Edits to a nanobody against CutA

The target was the divalent-cation tolerance protein CutA from Pseudomonadota: MAVIAVLTNLPDSETAFNLAREVVHLRLAACANVLAPATSFYRWEGREEQATEVPVLIKSTPECYVRLESAIRKLHPYSLPEIIAWPLEGSPAYLRWVEQECQPEGAAVPKP

The starting binder was a 121-residue nanobody: QVQLVESGGGLVQAGGSLRLSCAASGYTDSIWRMGWFRQAPGKEREGVAAMYSEVDSTLYADSVKGRFTISRDKGKNTVYLQMDSLKPEDTATYYCAATLRIGPRKPEVQWGQGTQVTVSS

The two are predicted to dock like this:
Amino acid sequence: MAVIAVLTNLPDSETAFNLAREVVHLRLAACANVLAPATSFYRWEGREEQATEVPVLIKSTPECYVRLESAIRKLHPYSLPEIIAWPLEGSPAYLRWVEQECQPEGAAVPKP
Amino acid sequence: QVQLVESGGGLVQAGGSLRLSCAASGYTDSIWRMGWFRQAPGKEREGVAAMYSEVDSTLYADSVKGRFTISRDKGKNTVYLQMDSLKPEDTATYYCAATLRIGPRKPEVQWGQGTQVTVSS
Repeated sequence: MAVIAVLTNLPDSETAFNLAREVVHLRLAACANVLAPATSFYRWEGREEQATEVPVLIKSTPECYVRLESAIRKLHPYSLPEIIAWPLEGSPAYLRWVEQECQPEGAAVPKP
Repeated sequence: QVQLVESGGGLVQAGGSLRLSCAASGYTDSIWRMGWFRQAPGKEREGVAAMYSEVDSTLYADSVKGRFTISRDKGKNTVYLQMDSLKPEDTATYYCAATLRIGPRKPEVQWGQGTQVTVSS
């Protein structure tokens, strides 16, 4: 039974809500939590900066990860979005539910 | 770098239809999302519809769902807003907007100059 968490940070609630809704709609995630705003501290172009961001915590499976990451990149307004993942343990019933809800996007036949 | 040109506004009677166009030019590879906002006199600008560049997903304001349809030309940087079953409440200046991926963490919004839509009762 394998479940992963995926975290990404959006610049505002509107983009966070849209991303969360879409990854669940696409069955690339069972659940996406839009969390309270966070303050991010980072370095960019040699300067220390900070920004307010809205975290989205996604519950998914390793089988969905590649397609989930691709969807996040397309739904994210940053050119270098934070997308990190880690394995989860938890109640067996919840983990089974996550596996059942996640459907890797199509066994589409690759054709030119 | 990105320029947006709207067209298609005008005067129409309630129940009628209009189709707005927005053509993007310049560095259009940076466009992440395009769509339409509107602003009626004395009101704040509000989002109407949007379309992502790379995913087949659209967004609509609740007030226009089922009446308005956003679409785009395949292979072109032109988006359209088909507005059906127009109501006097839809009267506003309509603005095309594009959100651009310029830097790793700095999306920017480019606006068109706006086109007037007037719906008479």

The site on CutA combined a helical surface (including Glu14, Asn18, Glu22 and Arg73 to Leu75), a loop from His76 to Leu80, and strands bearing Tyr42, Trp44 and Glu53. Of the nanobody's binding loops, CDR1 and CDR2 mainly faced the helices, while CDR3 lay along the loop and reached the strands. Numbering is sequential along each chain and follows no antibody scheme.

Nothing here was measured; every structure and outcome was predicted. A script chose the edits, applying them to the best design so far, called the template.

Variant 1. Engineered into the starting design, p.Ser30Thr roughly preserved predicted binding. Neither serine nor threonine at this CDR1 position made a lasting contact with CutA, so the added methyl group presumably had little to act on. The template was unchanged.

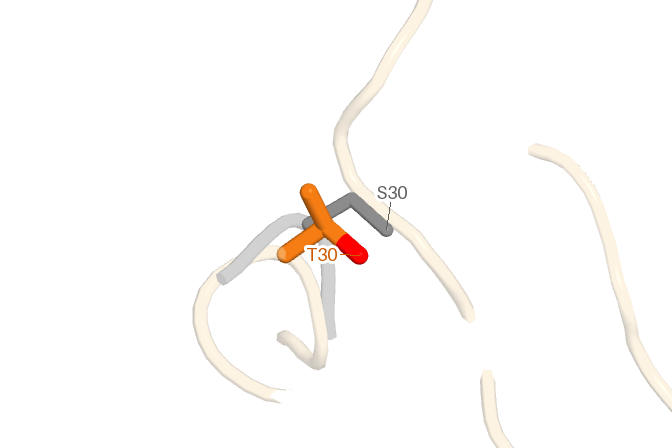
The binder edit p.Ser30Thr, with the old side chain gray and the new one orange; target residues, otherwise blue, are too distant to be drawn. These views use one predicted model apiece and draw its polar contacts as dashes; the text follows the consensus of the predictions, so the two can differ.

Variant 2. The pair p.Trp32Glu + p.Ser57His seemed to diminish predicted affinity greatly. In CDR1, Trp32 had rested against target Thr15, Leu75, His76 and Pro77 and hydrogen-bonded to the backbone of Lys74 and His76, whereas Ser57 in CDR2 had only grazed target Glu22. The variant could not be placed reliably on CutA and was dropped. Putting a charge into the tryptophan's snug position was the likelier cause, though the edits were not separated.

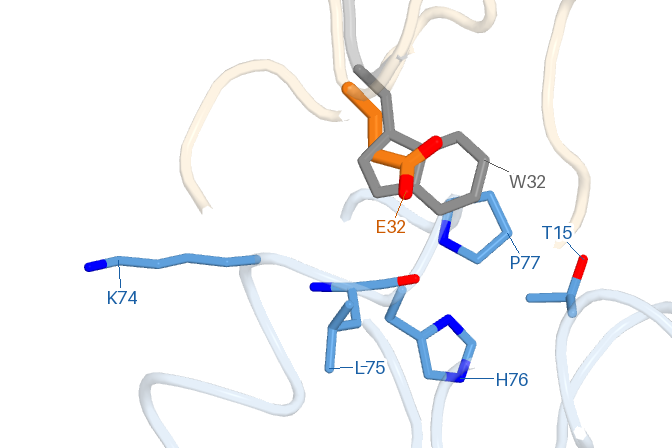
The edit p.Trp32Glu beside target Thr15 and Lys74 to Pro77.

Variant 3. The binder was altered by p.Arg105Ser, and its predicted grip loosened. In CDR3, Arg105 had lain against target Tyr42 and Tyr78 and formed a salt bridge with Glu53. Serine, apparently too short for the role, only brushed the tyrosines and lost the bridge. Binder Pro104 also lost its backbone hydrogen bond with target Ser79. The edit was not kept.

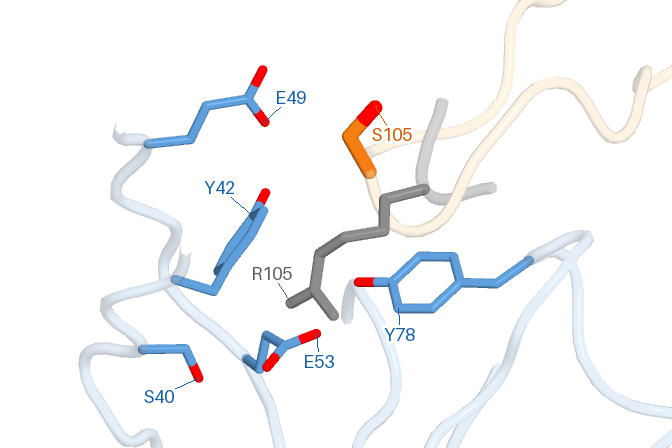
The edit p.Arg105Ser among target Tyr42, Glu49, Glu53 and Tyr78.

Variant 4. Relative to the template, p.Arg105His + p.Pro107Met strengthened the modelled association. His105 kept contact with target Tyr42 and replaced the salt bridge to Glu53 with a hydrogen bond. Met107, also in CDR3, retained target Pro77 and reached Pro11, while binder Lys106 gained a salt bridge with target Glu49. These gains may have outweighed both positions' lost packing against target Tyr78, but neither edit could be credited alone. This variant became the template.

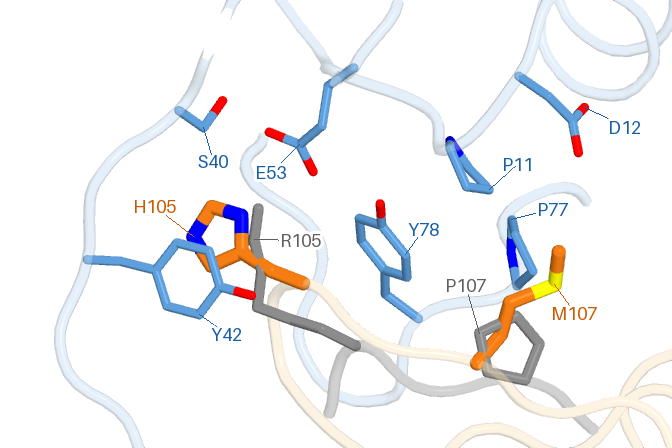
The edits p.Arg105His + p.Pro107Met with target Pro11, Tyr42, Glu53, Pro77 and Tyr78.

Variant 5. Introducing p.Arg33His + p.Thr99Trp + p.Arg101Val was predicted to lower binding sharply. Arg33 in CDR1 had paired with target Glu14. In CDR3, Thr99 had skimmed target Pro77, and Arg101 had run along target Pro77 to Ser79 while hydrogen-bonding to the backbone of Arg73 and His76. No trustworthy complex emerged, so the loss of either arginine or the tryptophan's bulk could have been responsible. The template stood.

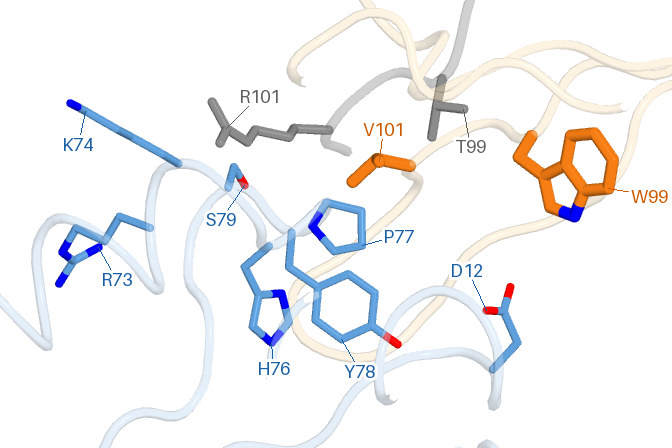
The edits p.Thr99Trp + p.Arg101Val near target Arg73 and His76 to Ser79.

Variant 6. Engineered into the template, p.Arg33Tyr greatly loosened predicted binding and was discarded. The bound arrangement became uncertain, but this time a single position was responsible. A neutral tyrosine cannot reproduce the salt bridge with target Glu14, which suggested that this charge pair helped anchor the binder.

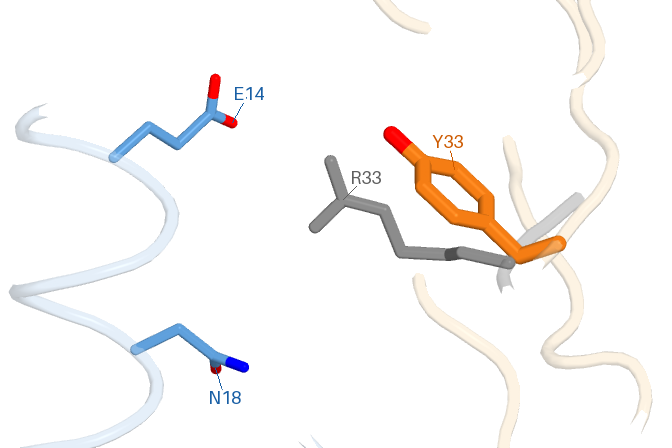
The edit p.Arg33Tyr opposite target Glu14 and Asn18.

Variant 7. The combination p.Ser30Thr + p.His105Arg + p.Met107Ile seemed to enhance predicted affinity, and it became the template. Arg105 recovered target Tyr78 and the salt bridge with Glu53, Ile107 held target Pro77 but gave up Pro11, and Thr30 stayed clear of CutA. Hydrogen bonds to the target loop shifted from binder Gly103 to Arg101 and Pro104. Only Thr30 and Ile107 now differed from the start. Since Thr30 alone had done little, isoleucine probably suited position 107 better than proline, although it was not tested alone.

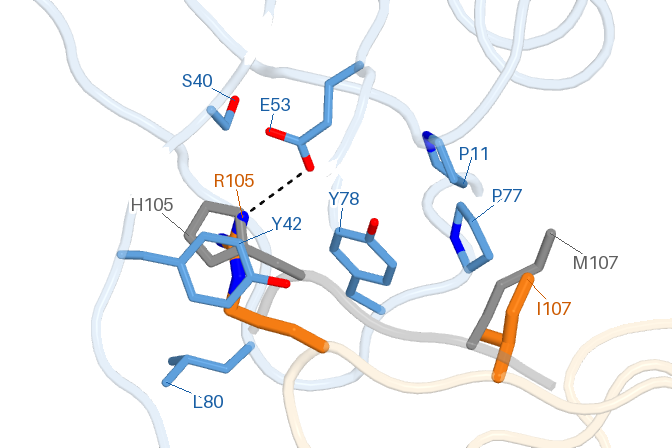
The edits p.His105Arg + p.Met107Ile with target Pro11, Tyr42, Glu53, Pro77 and Tyr78.

Variant 8. The binder was altered by p.Ser57Leu, which tightened its computed grip. In the template, this CDR2 serine had hydrogen-bonded to target Glu22; leucine leaned against that residue instead. An exposed hydrogen bond competes with water, so covering the glutamate's nonpolar stem may have been worth more. Binder Gly103 also regained a hydrogen bond to target Ser79, while Arg101 lost one to the backbone of target Tyr78. Leu57 was carried forward.

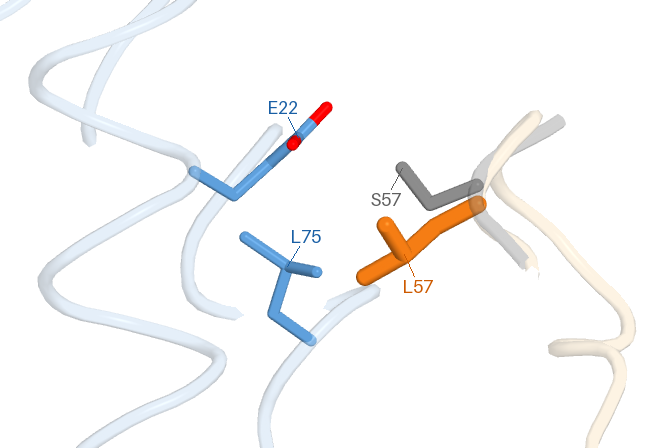
The edit p.Ser57Leu beside target Glu22 and Leu75.

Variant 9. Relative to the template, p.Trp32Phe + p.Tyr52Arg + p.Gly103Asn greatly weakened the predicted association. Phe32 still met target Leu75 to Pro77, but lost Thr15 and, lacking tryptophan's ring NH, the backbone hydrogen bonds. In CDR2, Arg52 exchanged tyrosine's packing against target Leu75 for hydrogen bonds to that residue's backbone and to Asn18. Asn103 bonded to target Ser79 through its backbone. The new polar contacts apparently did not repay the losses, and none of the edits was kept.

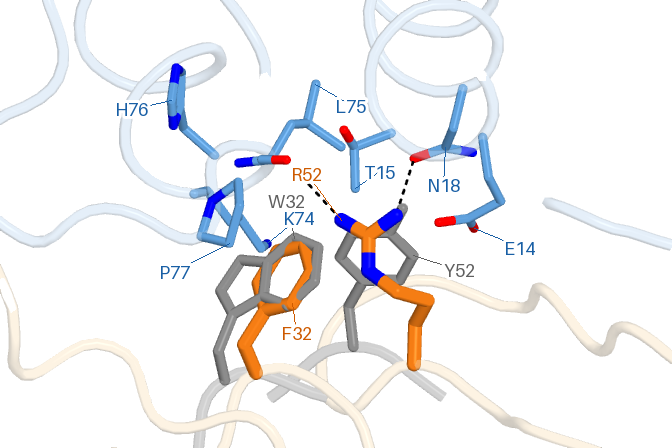
The edits p.Trp32Phe + p.Tyr52Arg near target Thr15, Asn18 and Lys74 to Pro77.

Variant 10. Introducing p.Tyr52Lys lowered expected binding steeply, leaving the template in place. Tyr52 had rested on target Leu75, and with lysine there no dependable binding geometry was found. A flexible, charged side chain was probably a poor substitute for an aromatic ring beside this hydrophobic residue.

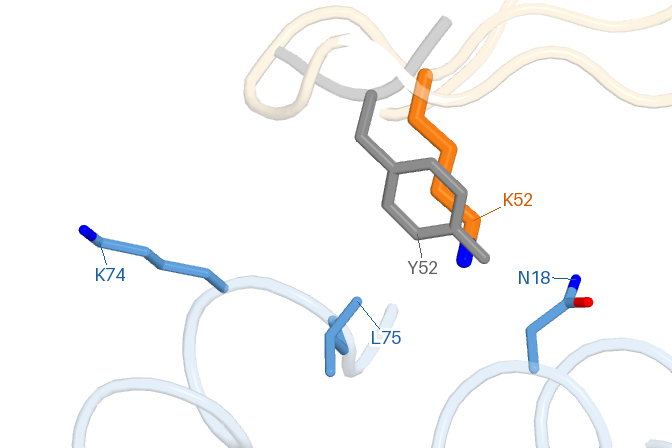
The edit p.Tyr52Lys with target Asn18, Lys74 and Leu75.

Variant 11. Engineered into the template, p.Tyr52Phe + p.Asp56Glu + p.Pro104Leu loosened predicted binding. Phe52 still met target Leu75, and residue 56 remained marginal, brushing target Val109 instead of Glu22. Like proline, Leu104 sat against target Trp44 and Leu80 and shared backbone hydrogen bonds with Ser79 and Leu80. Apart from binder Arg101 losing its packing against target Pro77, the contacts offered little explanation. The variant was set aside.

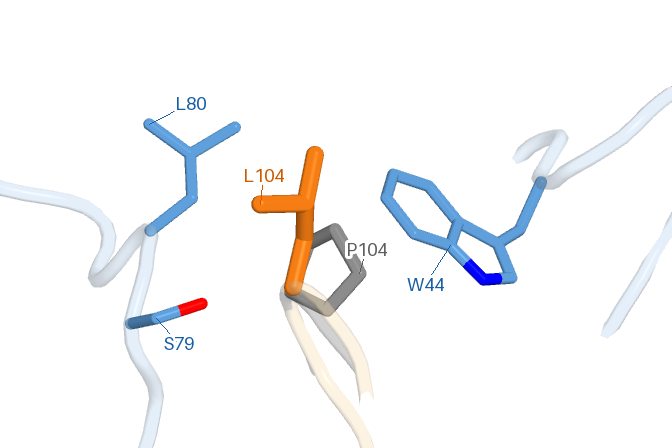
The edit p.Pro104Leu beside target Trp44, Ser79 and Leu80.

Variant 12. The set p.Arg33Thr + p.Val55Phe + p.Pro104Ile seemed to diminish computed affinity severely. Thr33 lost the salt bridge with target Glu14, and Ile104 kept its packing but lost the backbone hydrogen bonds with target Ser79 and Leu80. In CDR2, Phe55 spread beyond target Leu75 to Glu22, Leu26, Ala71 and Lys74. That broader contact apparently could not offset the missing polar interactions, and the template stayed.

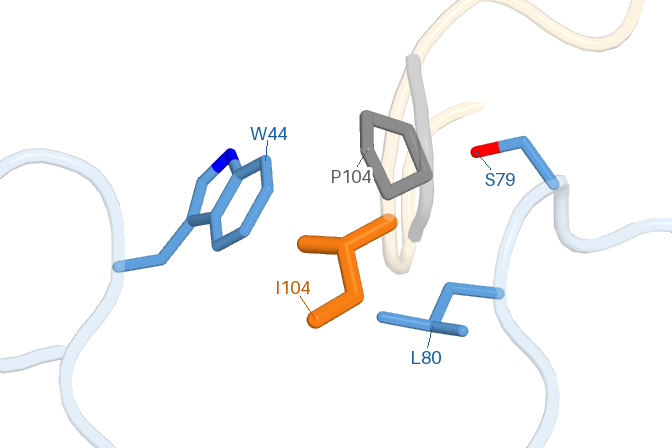
The edit p.Pro104Ile beside target Trp44, Ser79 and Leu80.

Variant 13. The binder was altered by p.Arg105Val, and its modelled grip slackened. Unlike serine in variant 3, valine maintained packing against target Tyr42 and Tyr78, yet it too lost Glu53. Because the histidine of variant 4 had retained a hydrogen bond there, a polar link to this target glutamate appeared to matter. Arginine was retained.

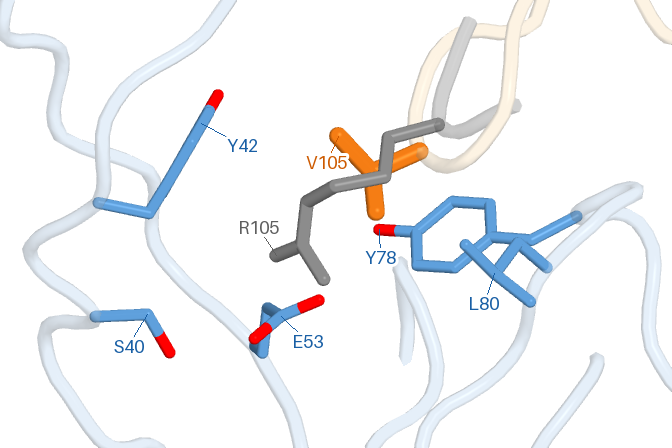
The edit p.Arg105Val among target Tyr42, Glu53 and Tyr78.

Variant 14. Relative to the template, p.Tyr52Arg + p.Gly103Asp + p.Arg105Tyr weakened the predicted association by a wide margin and was rejected. The complex was too uncertain for new contacts to be read. The edits removed the ring facing target Leu75 and the charge paired with target Glu53, and added an acid where glycine had bonded to target Ser79. Any of these could have contributed.

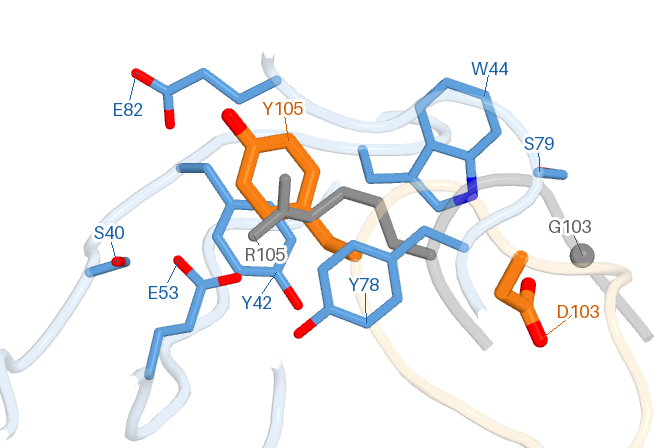
The edits p.Gly103Asp + p.Arg105Tyr near target Tyr42, Trp44, Glu53, Tyr78 and Ser79.

Variant 15. Introducing p.Trp32Tyr + p.Tyr52Ile was predicted to lower binding greatly. Tyr32 lay against target Leu75 to Pro77 and hydrogen-bonded to the Leu75 backbone, but lost Thr15 and tryptophan's bonds to Lys74 and His76. Ile52 left target Leu75 and merely grazed Lys74. The salt bridge from binder Arg33 to target Glu14 also disappeared, suggesting that the disruption extended beyond the edited residues. Neither edit was kept.

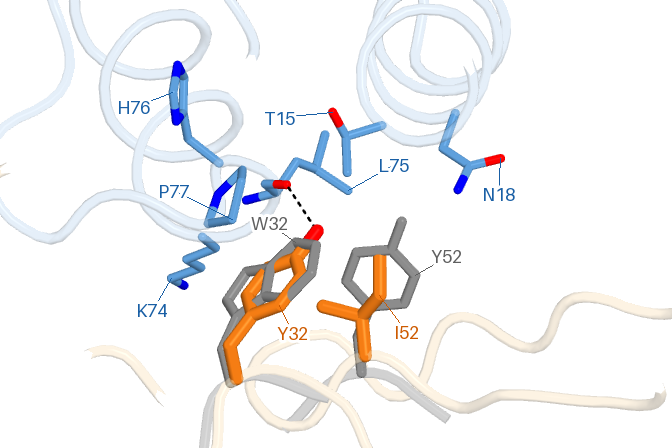
The edits p.Trp32Tyr + p.Tyr52Ile with target Thr15, Asn18 and Lys74 to Pro77.

Variant 16. Engineered into the template, p.Ser53Ala + p.Ile102Thr left predicted binding about the same. Although they lay in CDR2 and CDR3 beside interface residues, neither position engaged CutA consistently before or after, which probably explained the tolerance. The template was not replaced.

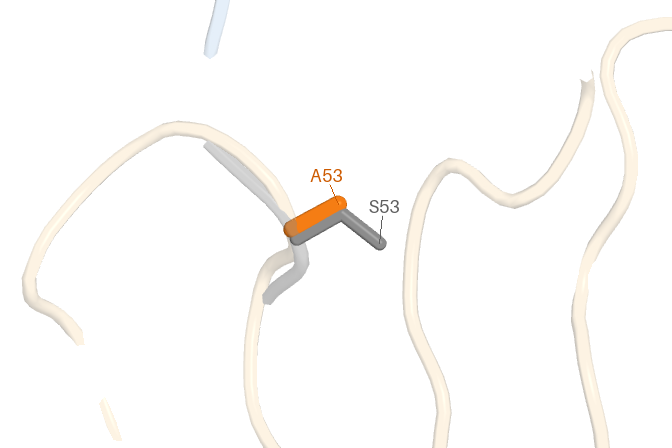
The edit p.Ser53Ala, with no target residue near enough to be drawn.

Variant 17. On its own, p.Tyr52Phe seemed to diminish predicted affinity and was not adopted. Both rings rested on target Leu75, so the contacts did not reveal why the hydroxyl mattered. The result did suggest that this edit could account for at least part of the decline in variant 11.

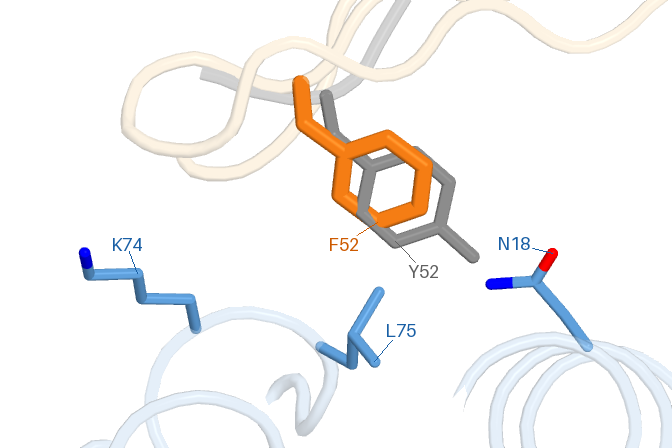
The edit p.Tyr52Phe with target Asn18, Lys74 and Leu75.

Variant 18. The binder was altered by p.Trp32Ile + p.Leu59Thr, and its predicted grip became far looser. Of tryptophan's target partners, Ile32 kept only Pro77, with no hydrogen bonds. In CDR2, Thr59 scarcely reached target Asn18, where leucine had packed, although binder Tyr52 gained packing and a hydrogen bond there. Losing tryptophan was a plausible main cause, but was not isolated. The template remained.

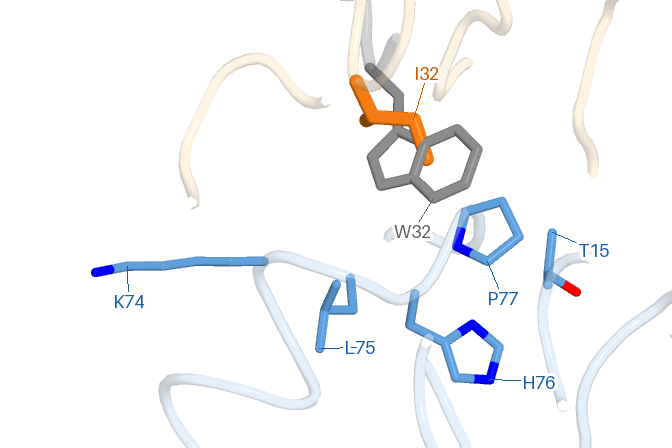
The edit p.Trp32Ile beside target Thr15 and Lys74 to Pro77.

The best design was variant 8, which carried p.Ser30Thr + p.Ser57Leu + p.Pro107Ile, had a confidently modelled interface and was predicted to bind far better than the start: QVQLVESGGGLVQAGGSLRLSCAASGYTDTIWRMGWFRQAPGKEREGVAAMYSEVDLTLYADSVKGRFTISRDKGKNTVYLQMDSLKPEDTATYYCAATLRIGPRKIEVQWGQGTQVTVSS

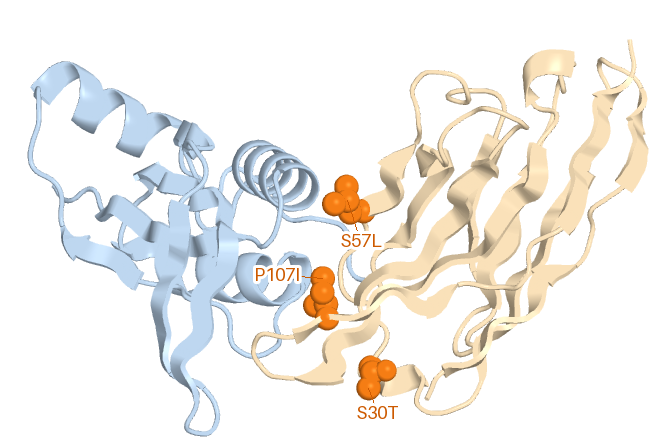
The final complex, with CutA pale blue, the binder pale orange and the side chains changed by p.Ser30Thr + p.Ser57Leu + p.Pro107Ile as orange spheres.

The predictions favored a binder that gripped CutA from Arg73 to Leu80 through both packing and hydrogen bonds to the target backbone. Binder Trp32 supplied a broad ring with a hydrogen-bond donor, Arg101 a long side chain with further donors, and Gly103 and Pro104 a backbone that paired with the target loop. Every variant that replaced one of these fared worse, though always alongside other edits. Single edits gave firmer support for tyrosine at 52, against target Leu75, and for arginines at 33 and 105, facing target Glu14 and Glu53.

Around that core, the predictions favored aliphatic side chains: leucine at binder position 57 against target Glu22 and, less certainly, isoleucine at 107 against target Pro77. Binder positions 30, 53 and 102 tolerated the edits tried. The changes to avoid, by these predictions, were shrinking or charging Trp32, replacing Tyr52 even with phenylalanine, and giving up the polar links to target Glu14, Glu53 or the loop backbone for packing alone.